# Supplementary Note: Sequential edits to a nanobody against the fluoride channel FluC

## Target and starting design

The target is FluC, a bacterial fluoride-specific ion channel that lets fluoride leave the cell. The sequence used here may be one domain of it.

Target sequence: MQYLLIGIGGFLGANTRYLLGRWLDARYGGAFPLGTFIINISGSFLLALFMTLTTERIPLDPRWRFLLAVGFFGSYTTFSTFSVETFRLLESGAWLLAMGNALGSVGFGLLGAWVGVLTARTLW

The binder is a nanobody of 116 residues, numbered sequentially along its chain and not by an antibody scheme.

Starting binder sequence: EVQLVESGGGQVETGGSLRLSCQASGSISSVDAIAWFRQRPGKEREFVATIYIASGYTTYGSSVKGRFTISRDNAKSTVYLQMNSLKPEDTAVYYCYASSMYTSSWGQGTQVTVSS

The two are predicted to dock like this:
Amino acid sequence: MQYLLIGIGGFLGANTRYLLGRWLDARYGGAFPLGTFIINISGSFLLALFMTLTTERIPLDPRWRFLLAVGFFGSYTTFSTFSVETFRLLESGAWLLAMGNALGSVGFGLLGAWVGVLTARTLW
Amino acid sequence: EVQLVESGGGQVETGGSLRLSCQASGSISSVDAIAWFRQRPGKEREFVATIYIASGYTTYGSSVKGRFTISRDNAKSTVYLQMNSLKPEDTAVYYCYASSMYTSSWGQGTQVTVSS
């Protein structure tokens, strides 16, 4: 049962990343990899919210951890795409964009996680 | 899997104190946080307190803040809930709850009864 839930979550997370990434790139396209950037930051926020909420407020059946925490968010965010996109900016000489993606992803990812934790603790 | 065993429950008079223990065993290296929840008769389980094992960071439910203290002894794989200034409304079954990225589990519960 646990592996099926991880698989279903992974299916949904990967497809959400693909569709949302395409939509963001089509709408705001350019050299900066905005799709992956927003996806990773939003995923950091949502996972931090989910984990804090289900630890400190509303404990859920463990199966939700397999479906959402491991499955969905495990495939929704992506370090490999972030890494490759950052490296291609470096190769092209776009060093400010590369550093902006690297430092921005880390900084806003942590900020997103922090806001997710605060949201769980203040609104519930 | 992580097994949790609560102990320290019992009967105490209003204004008294009790210390609950939650001993963890099994796959304890993966546990991120240990929390206490309680279930009063006829009510849903409610949050009491949490401690994050690696950092020692603690949070409390509003009804127990200032009266209860959660702490840990990592060498003994044990989490404590010190309950002071107990009130009759604190009467409940207290459950230990382990949380991680990969799973969560409950202890069996220990009864705390605060008599007036």

The structures and the outcomes below are both a prediction model's reading of the interface; nothing was measured in a laboratory.

The site on the target is mostly helical. It combines a nonpolar patch (L47, M51, F66, A69, V70) with a polar and charged stretch (T54, T55, E56, R57, R65, R121), and P59, L60 and P62 lie between them in sequence. In the starting model, the binder's CDR2 residues T50, Y52 and T59 met the target's E56, and Y57 met R121. In CDR3, Y97 and S99 hydrogen-bonded around T54, T55 and R65, M101 sat against L47, M51 and A69, and Y102 lay on V70. The framework residues F37, F47 and W106 covered P59, E56 and R57.

Each round changed two or three binder residues in the best design so far, called the reference.

## Round 1: Y102F + S104L

With Y102F and S104L, both in the binder's CDR3, predicted binding was reduced, and the starting design remained the reference. Y102 had packed against the target's V70; F102 made only light contact with V70 and F66. L104 gained packing on P62 and R65, where S104 had only grazed the surface. Elsewhere, Y97 lost its contact with P59 and its hydrogen bond to R65, and T103 lost its backbone hydrogen bond to R65. The larger nonpolar L104 probably did not repay those polar losses.

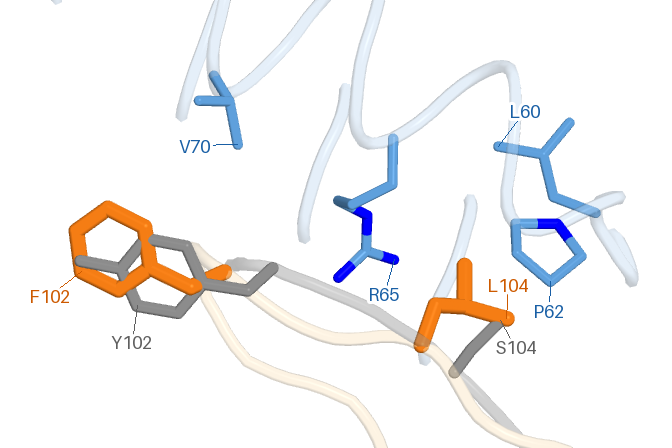
Close-up of Y102F and S104L near target residues L60, P62, R65 and V70, with the old side chains in gray, the new ones in orange and the target in blue. Dashes in these pictures mark polar contacts in a single prediction; the text goes by what most predictions agree on, which may be fewer bonds.

## Round 2: T50K + A35S

T50K in CDR2 and A35S in CDR1 were predicted to impair binding severely, so the reference did not change. T50 had rested on the target's E56, and A35 had lain lightly against T55. The variant's placement was too uncertain for new contacts to be read. A lysine near the acidic E56 might have looked attractive on charge alone, so the contacts do not explain this result.

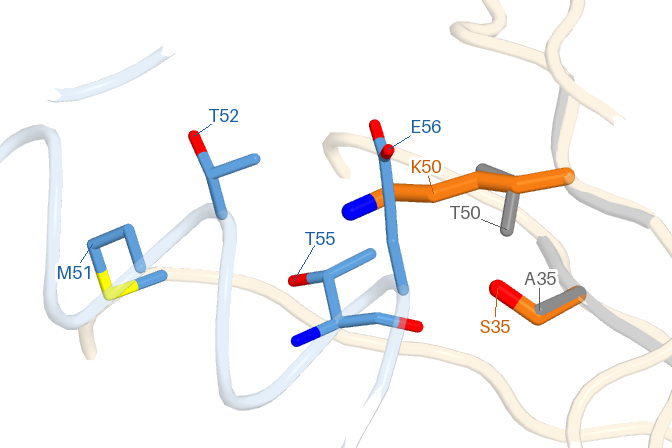
T50K and A35S, laid onto the pose of the earlier design, beside target residues M51, T52, T55 and E56.

## Round 3: S99A + Y102E + T103D

For the CDR3 edits S99A, Y102E and T103D, computed binding went down sharply, and the reference stayed in place. S99 had hydrogen-bonded to the target's T55 and R65, Y102 had packed on V70, and the backbone of T103 had bonded to R65. The model gave no trustworthy placement for the variant. Alanine has no hydroxyl with which to replace the bonds of S99, a likely part of the loss, though three edits came together.

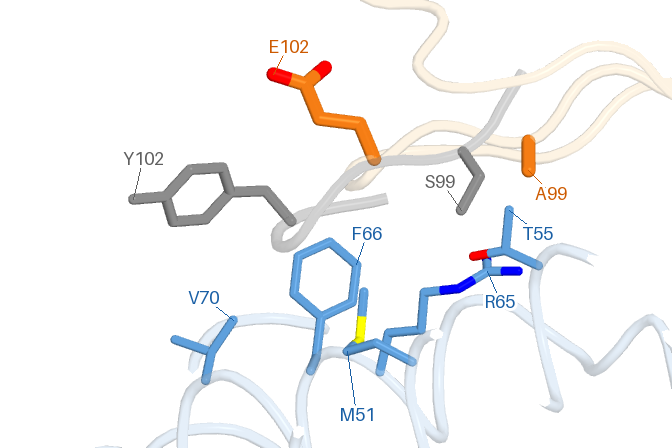
S99A and Y102E shown with target residues M51, T55, R65, F66 and V70.

## Round 4: T50Y + Y52N

Predicted binding was greatly reduced by T50Y and Y52N, both in CDR2, and the reference was kept. In the reference, T50 and Y52 both packed on the target's E56, and Y52 also hydrogen-bonded to it. The variant's pose was unreliable, so its contacts remain unknown. Asparagine is smaller than tyrosine and has no ring, which may have cost packing at E56; the share due to T50Y cannot be separated.

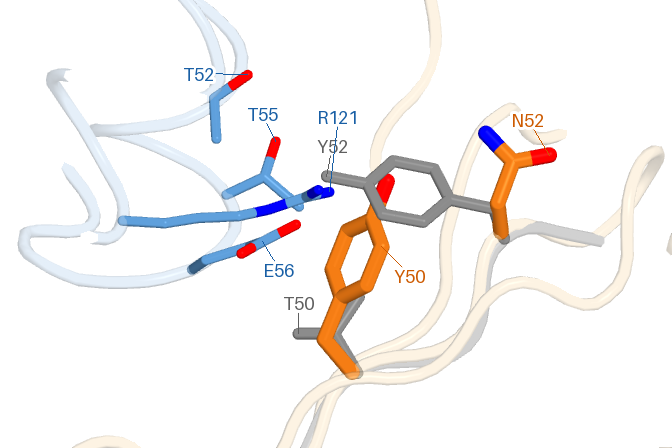
T50Y and Y52N, laid onto the pose of the earlier design, beside target residues T52, T55, E56 and R121.

## Round 5: S100M + M101Y + Y102N

The CDR3 edits S100M, M101Y and Y102N were together predicted to improve binding, and this triple variant became the new reference. M100 kept the backbone hydrogen bond that S100 had made to the target's R65. Y101 packed on L47, A69 and V70, giving up M51, and its side chain hydrogen-bonded to the backbone of A69. N102 traded packing on V70 for light contacts with P62, R65, F66 and V70. An aromatic ring at 101 plausibly suits this nonpolar patch, but the gain belongs to the three edits jointly.

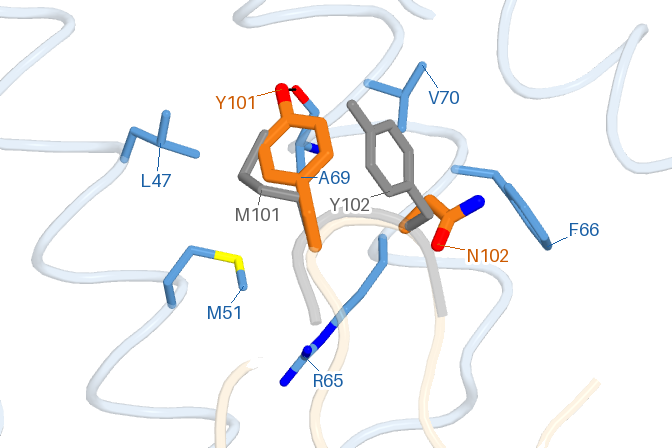
M101Y and Y102N shown with target residues L47, M51, R65, F66, A69 and V70.

## Round 6: Y101F + N102D

Y101F and N102D raised computed binding again, and the pair was carried forward as the new reference. F101 lost the hydrogen bond to the backbone of the target's A69 but packed on L47, M51, A69 and V70. D102 made the same light contacts as N102, with P62, R65, F66 and V70. The less polar phenylalanine may fit its nonpolar surroundings better, although the contribution of N102D was not isolated.

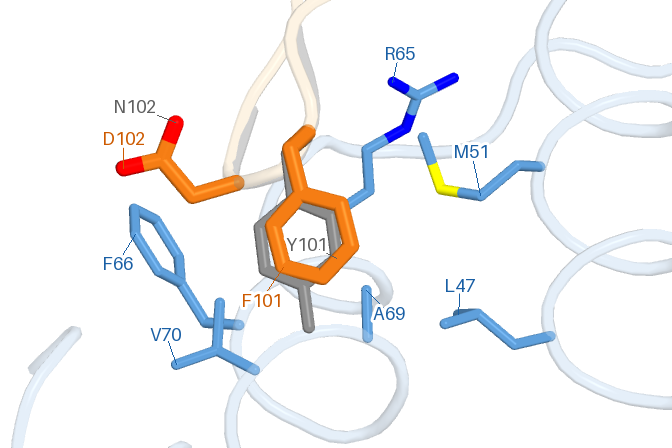
Y101F and N102D shown with target residues L47, M51, R65, F66, A69 and V70.

## Round 7: M100S + F101L + T103S

M100S, F101L and T103S, all in CDR3, sent computed binding down by a wide margin; the reference held. S100 still made the backbone hydrogen bond to the target's R65, S103 added another, and Y97 gained a bond to R65 as well. L101, however, packed only on A69, where F101 had also covered L47, M51 and V70. Losing the broad aromatic ring is the likeliest cause visible in the contacts.

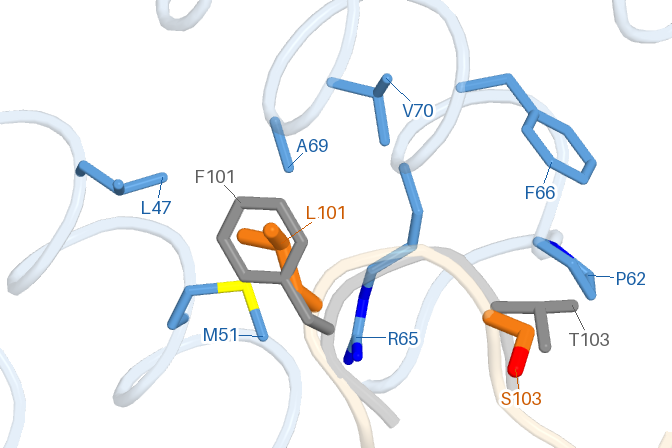
F101L and T103S shown with target residues L47, M51, P62, R65, F66, A69 and V70.

## Round 8: Y57N + D102Y + S104D

Binding was predicted to be badly impaired by Y57N in CDR2 with D102Y and S104D in CDR3, and the reference was retained. Y57 had packed on and hydrogen-bonded to the target's R121. D102 had lightly touched P62, R65, F66 and V70, and S104 had touched L60 and P62. No dependable pose emerged for the variant. The smaller N57, lacking a ring, could hardly cover R121 as tyrosine did, but the other edits may also have contributed.

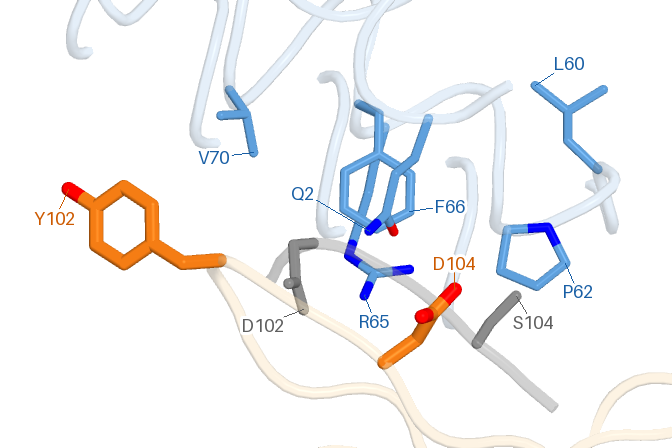
D102Y and S104D shown with target residues Q2, L60, P62, R65, F66 and V70.

## Round 9: Y57T + D102N

Y57T and D102N gave reduced predicted binding, a plain loss and not a drastic one, and the reference stayed. T57 had no steady contact with the target, so both the packing on R121 and the hydrogen bond to it were gone. N102 still lightly touched R65, F66 and V70. New hydrogen bonds from T59 to E56 and from Y97 to R65 did not make up the difference. The short T57 side chain probably accounts for some of the loss.

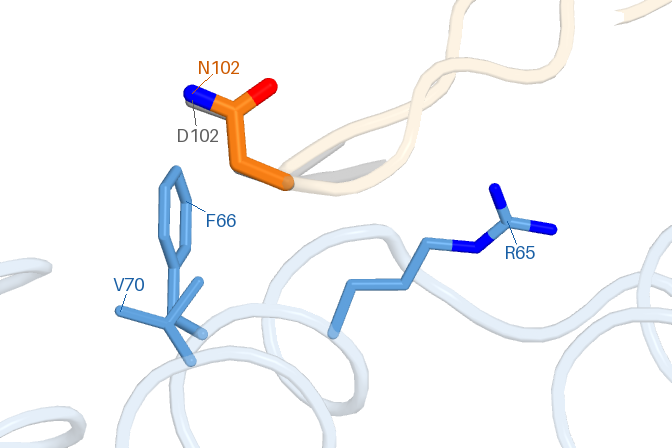
D102N shown with target residues R65, F66 and V70.

## Round 10: D102E + S104D

D102E and S104D, both in CDR3, were predicted to impair binding strongly, leaving the reference as it was. E102 touched the same target residues as D102 (P62, R65, F66 and V70), D104 touched the same L60 and P62 as S104, and Y97 even gained a hydrogen bond to R65. The listed contacts therefore do not explain the drop.

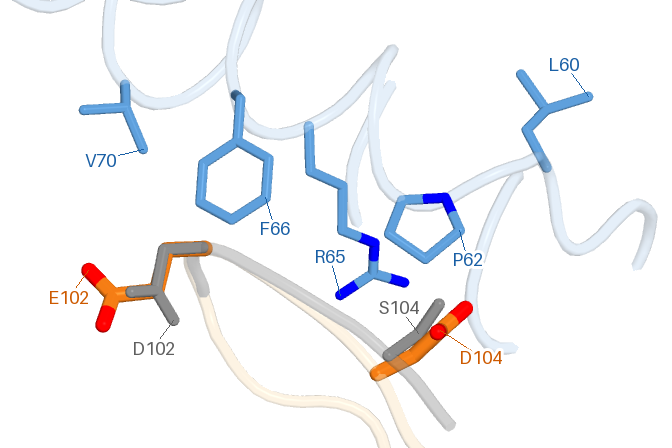
D102E and S104D shown with target residues L60, P62, R65, F66 and V70.

## Round 11: T59S + F101W

Predicted binding was reduced by T59S in CDR2 and F101W in CDR3, and the reference remained. S59 hydrogen-bonded to the target's E56, where T59 had packed. W101 kept L47 and M51 but lost A69 and V70. Tryptophan's greater bulk may not fit this patch as well as phenylalanine, though T59S was changed at the same time.

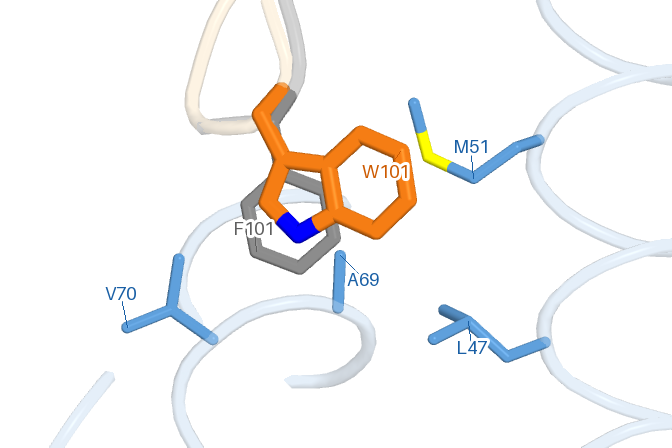
F101W shown with target residues L47, M51, A69 and V70.

## Round 12: Y57Q + S99L

With Y57Q in CDR2 and S99L in CDR3, computed binding went far down, and the reference was unchanged. Y57 had held the target's R121, and S99 had hydrogen-bonded to T55 and R65. The variant could not be placed with confidence. Leucine cannot form the side-chain hydrogen bonds that serine made, a probable contributor alongside the loss of the tyrosine ring.

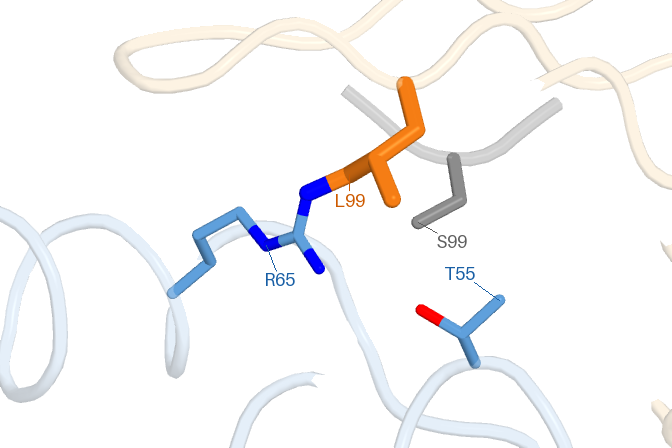
S99L shown with target residues T55 and R65.

## Round 13: T50N + F101Y + D102G

T50N, F101Y and D102G together produced a large predicted loss, and the reference stood. N50 still packed on the target's E56. Y101 regained the hydrogen bond to the backbone of A69 but gave up M51. G102 kept light contacts with P62, R65, F66 and V70, while Y57 no longer packed on R121. Glycine also removed a negative charge close to R65, which may have mattered.

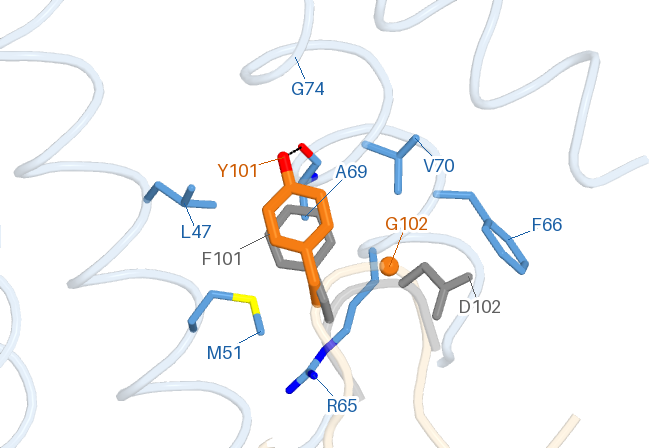
F101Y and D102G shown with target residues L47, M51, R65, F66, A69, V70 and G74.

## Round 14: Y97D + S99Y + M100S

The CDR3 edits Y97D, S99Y and M100S were predicted to weaken binding heavily, and the reference was kept. Y97 had packed on the target's P59 and hydrogen-bonded to the backbone of T54, S99 had bonded to T55 and R65, and the backbone of M100 had bonded to R65. The variant's pose was not reliable. Aspartate has no ring to rest on P59, a likely but unisolated part of the loss.

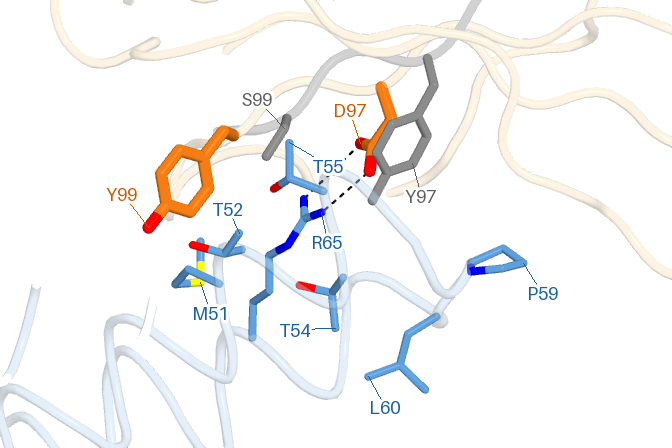
Y97D and S99Y shown with target residues M51, T52, T54, T55, P59, L60 and R65.

## Round 15: F101Y + D102V + T103S

F101Y, D102V and T103S, neighbors in CDR3, took predicted binding far down, and the reference did not move. Y101 packed on the target's L47, M51, A69 and V70 and hydrogen-bonded to the backbone of A69. V102 packed on V70, and S103 made a backbone hydrogen bond to R65. These contacts look at least as rich as before, so they do not explain the result; loss of the negative charge of D102 near R65 is one possibility.

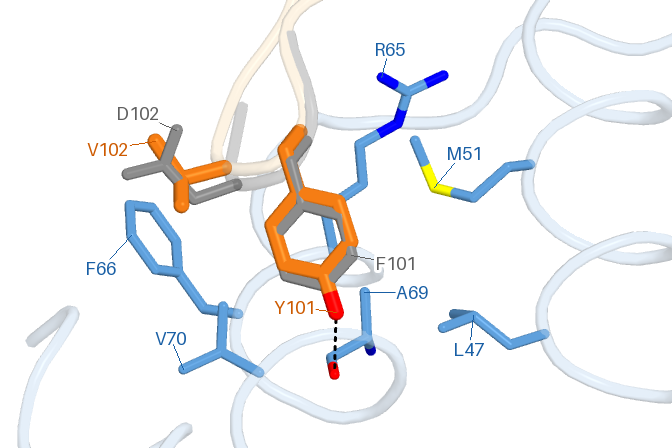
F101Y and D102V shown with target residues L47, M51, R65, F66, A69 and V70.

## Round 16: Y57F + T59G

Y57F and T59G, both in CDR2, were predicted to impair binding greatly, and the reference again stayed. Y57 had packed on and hydrogen-bonded to the target's R121, and T59 had packed on E56. The variant's placement was uncertain. Phenylalanine keeps the ring but lacks the hydroxyl, so the bond to R121 could not be preserved; T59G removed a side chain as well.

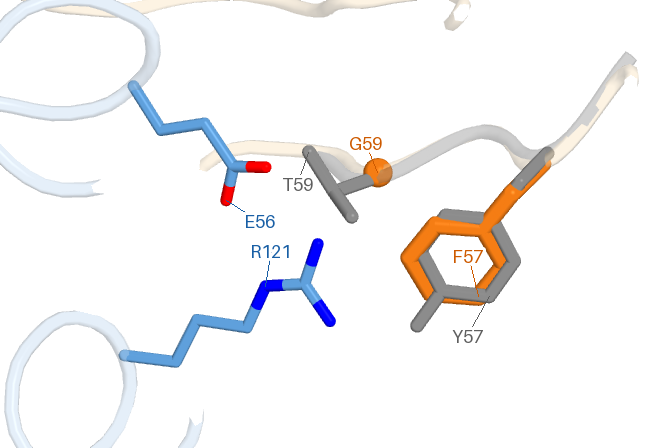
Y57F and T59G, laid onto the pose of the earlier design, beside target residues E56 and R121.

## The overall best design

The best design was the one that emerged from round 6. It differs from the start by S100M, M101F and Y102D, and its computed binding is better, with moderate confidence in the modelled interface.

Final binder sequence: EVQLVESGGGQVETGGSLRLSCQASGSISSVDAIAWFRQRPGKEREFVATIYIASGYTTYGSSVKGRFTISRDNAKSTVYLQMNSLKPEDTAVYYCYASMFDTSSWGQGTQVTVSS

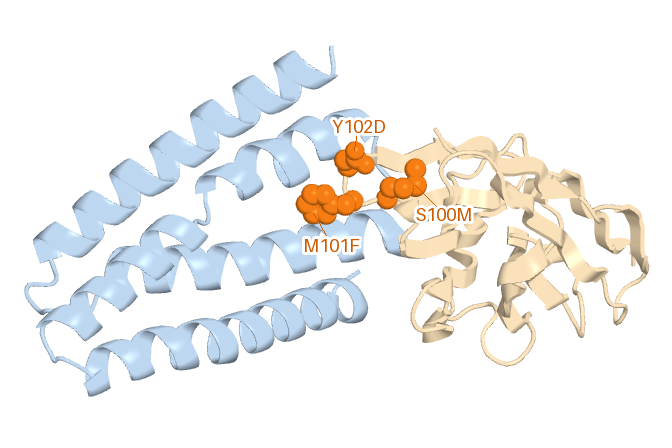
The whole final complex, with the target in pale blue, the binder in pale orange and the side chains that differ from the start (S100M, M101F, Y102D) as orange spheres.

## What this target asks of a binder

The predictions favor a flat aromatic side chain at binder position 101, set against the target's L47, M51, A69 and V70. Phenylalanine did best there. Tyrosine appeared in one improved design and two much poorer ones, while leucine and tryptophan appeared only in losing combinations, so the preference is reasonable but not isolated.

At 102, a small polar or acidic residue near the target's R65 is favored. Asparagine and then aspartate came with gains, but going back to asparagine alongside Y57T came with a loss. Glutamate, glycine, valine and the aromatics did not help in the combinations tried.

Y57 is best left as tyrosine, which offers both a ring and a hydroxyl to R121: asparagine, threonine, glutamine and phenylalanine all came with losses. S99 appears to need its small hydroxyl side chain for T55 and R65, since alanine, leucine and tyrosine all came with large drops. At E56, the model favors keeping T50, Y52 and T59, and Y97 is worth keeping for P59 and T54.

The predictions advise against leucine or aspartate at 104, and against judging an edit by its contact list alone, since some variants kept their contacts and still fell far. F37, F47 and W106 were never changed, so their importance is suggested only by their modelled contacts. Nearly every lesson here comes from edits made together, and single changes would be the clearest way to test them.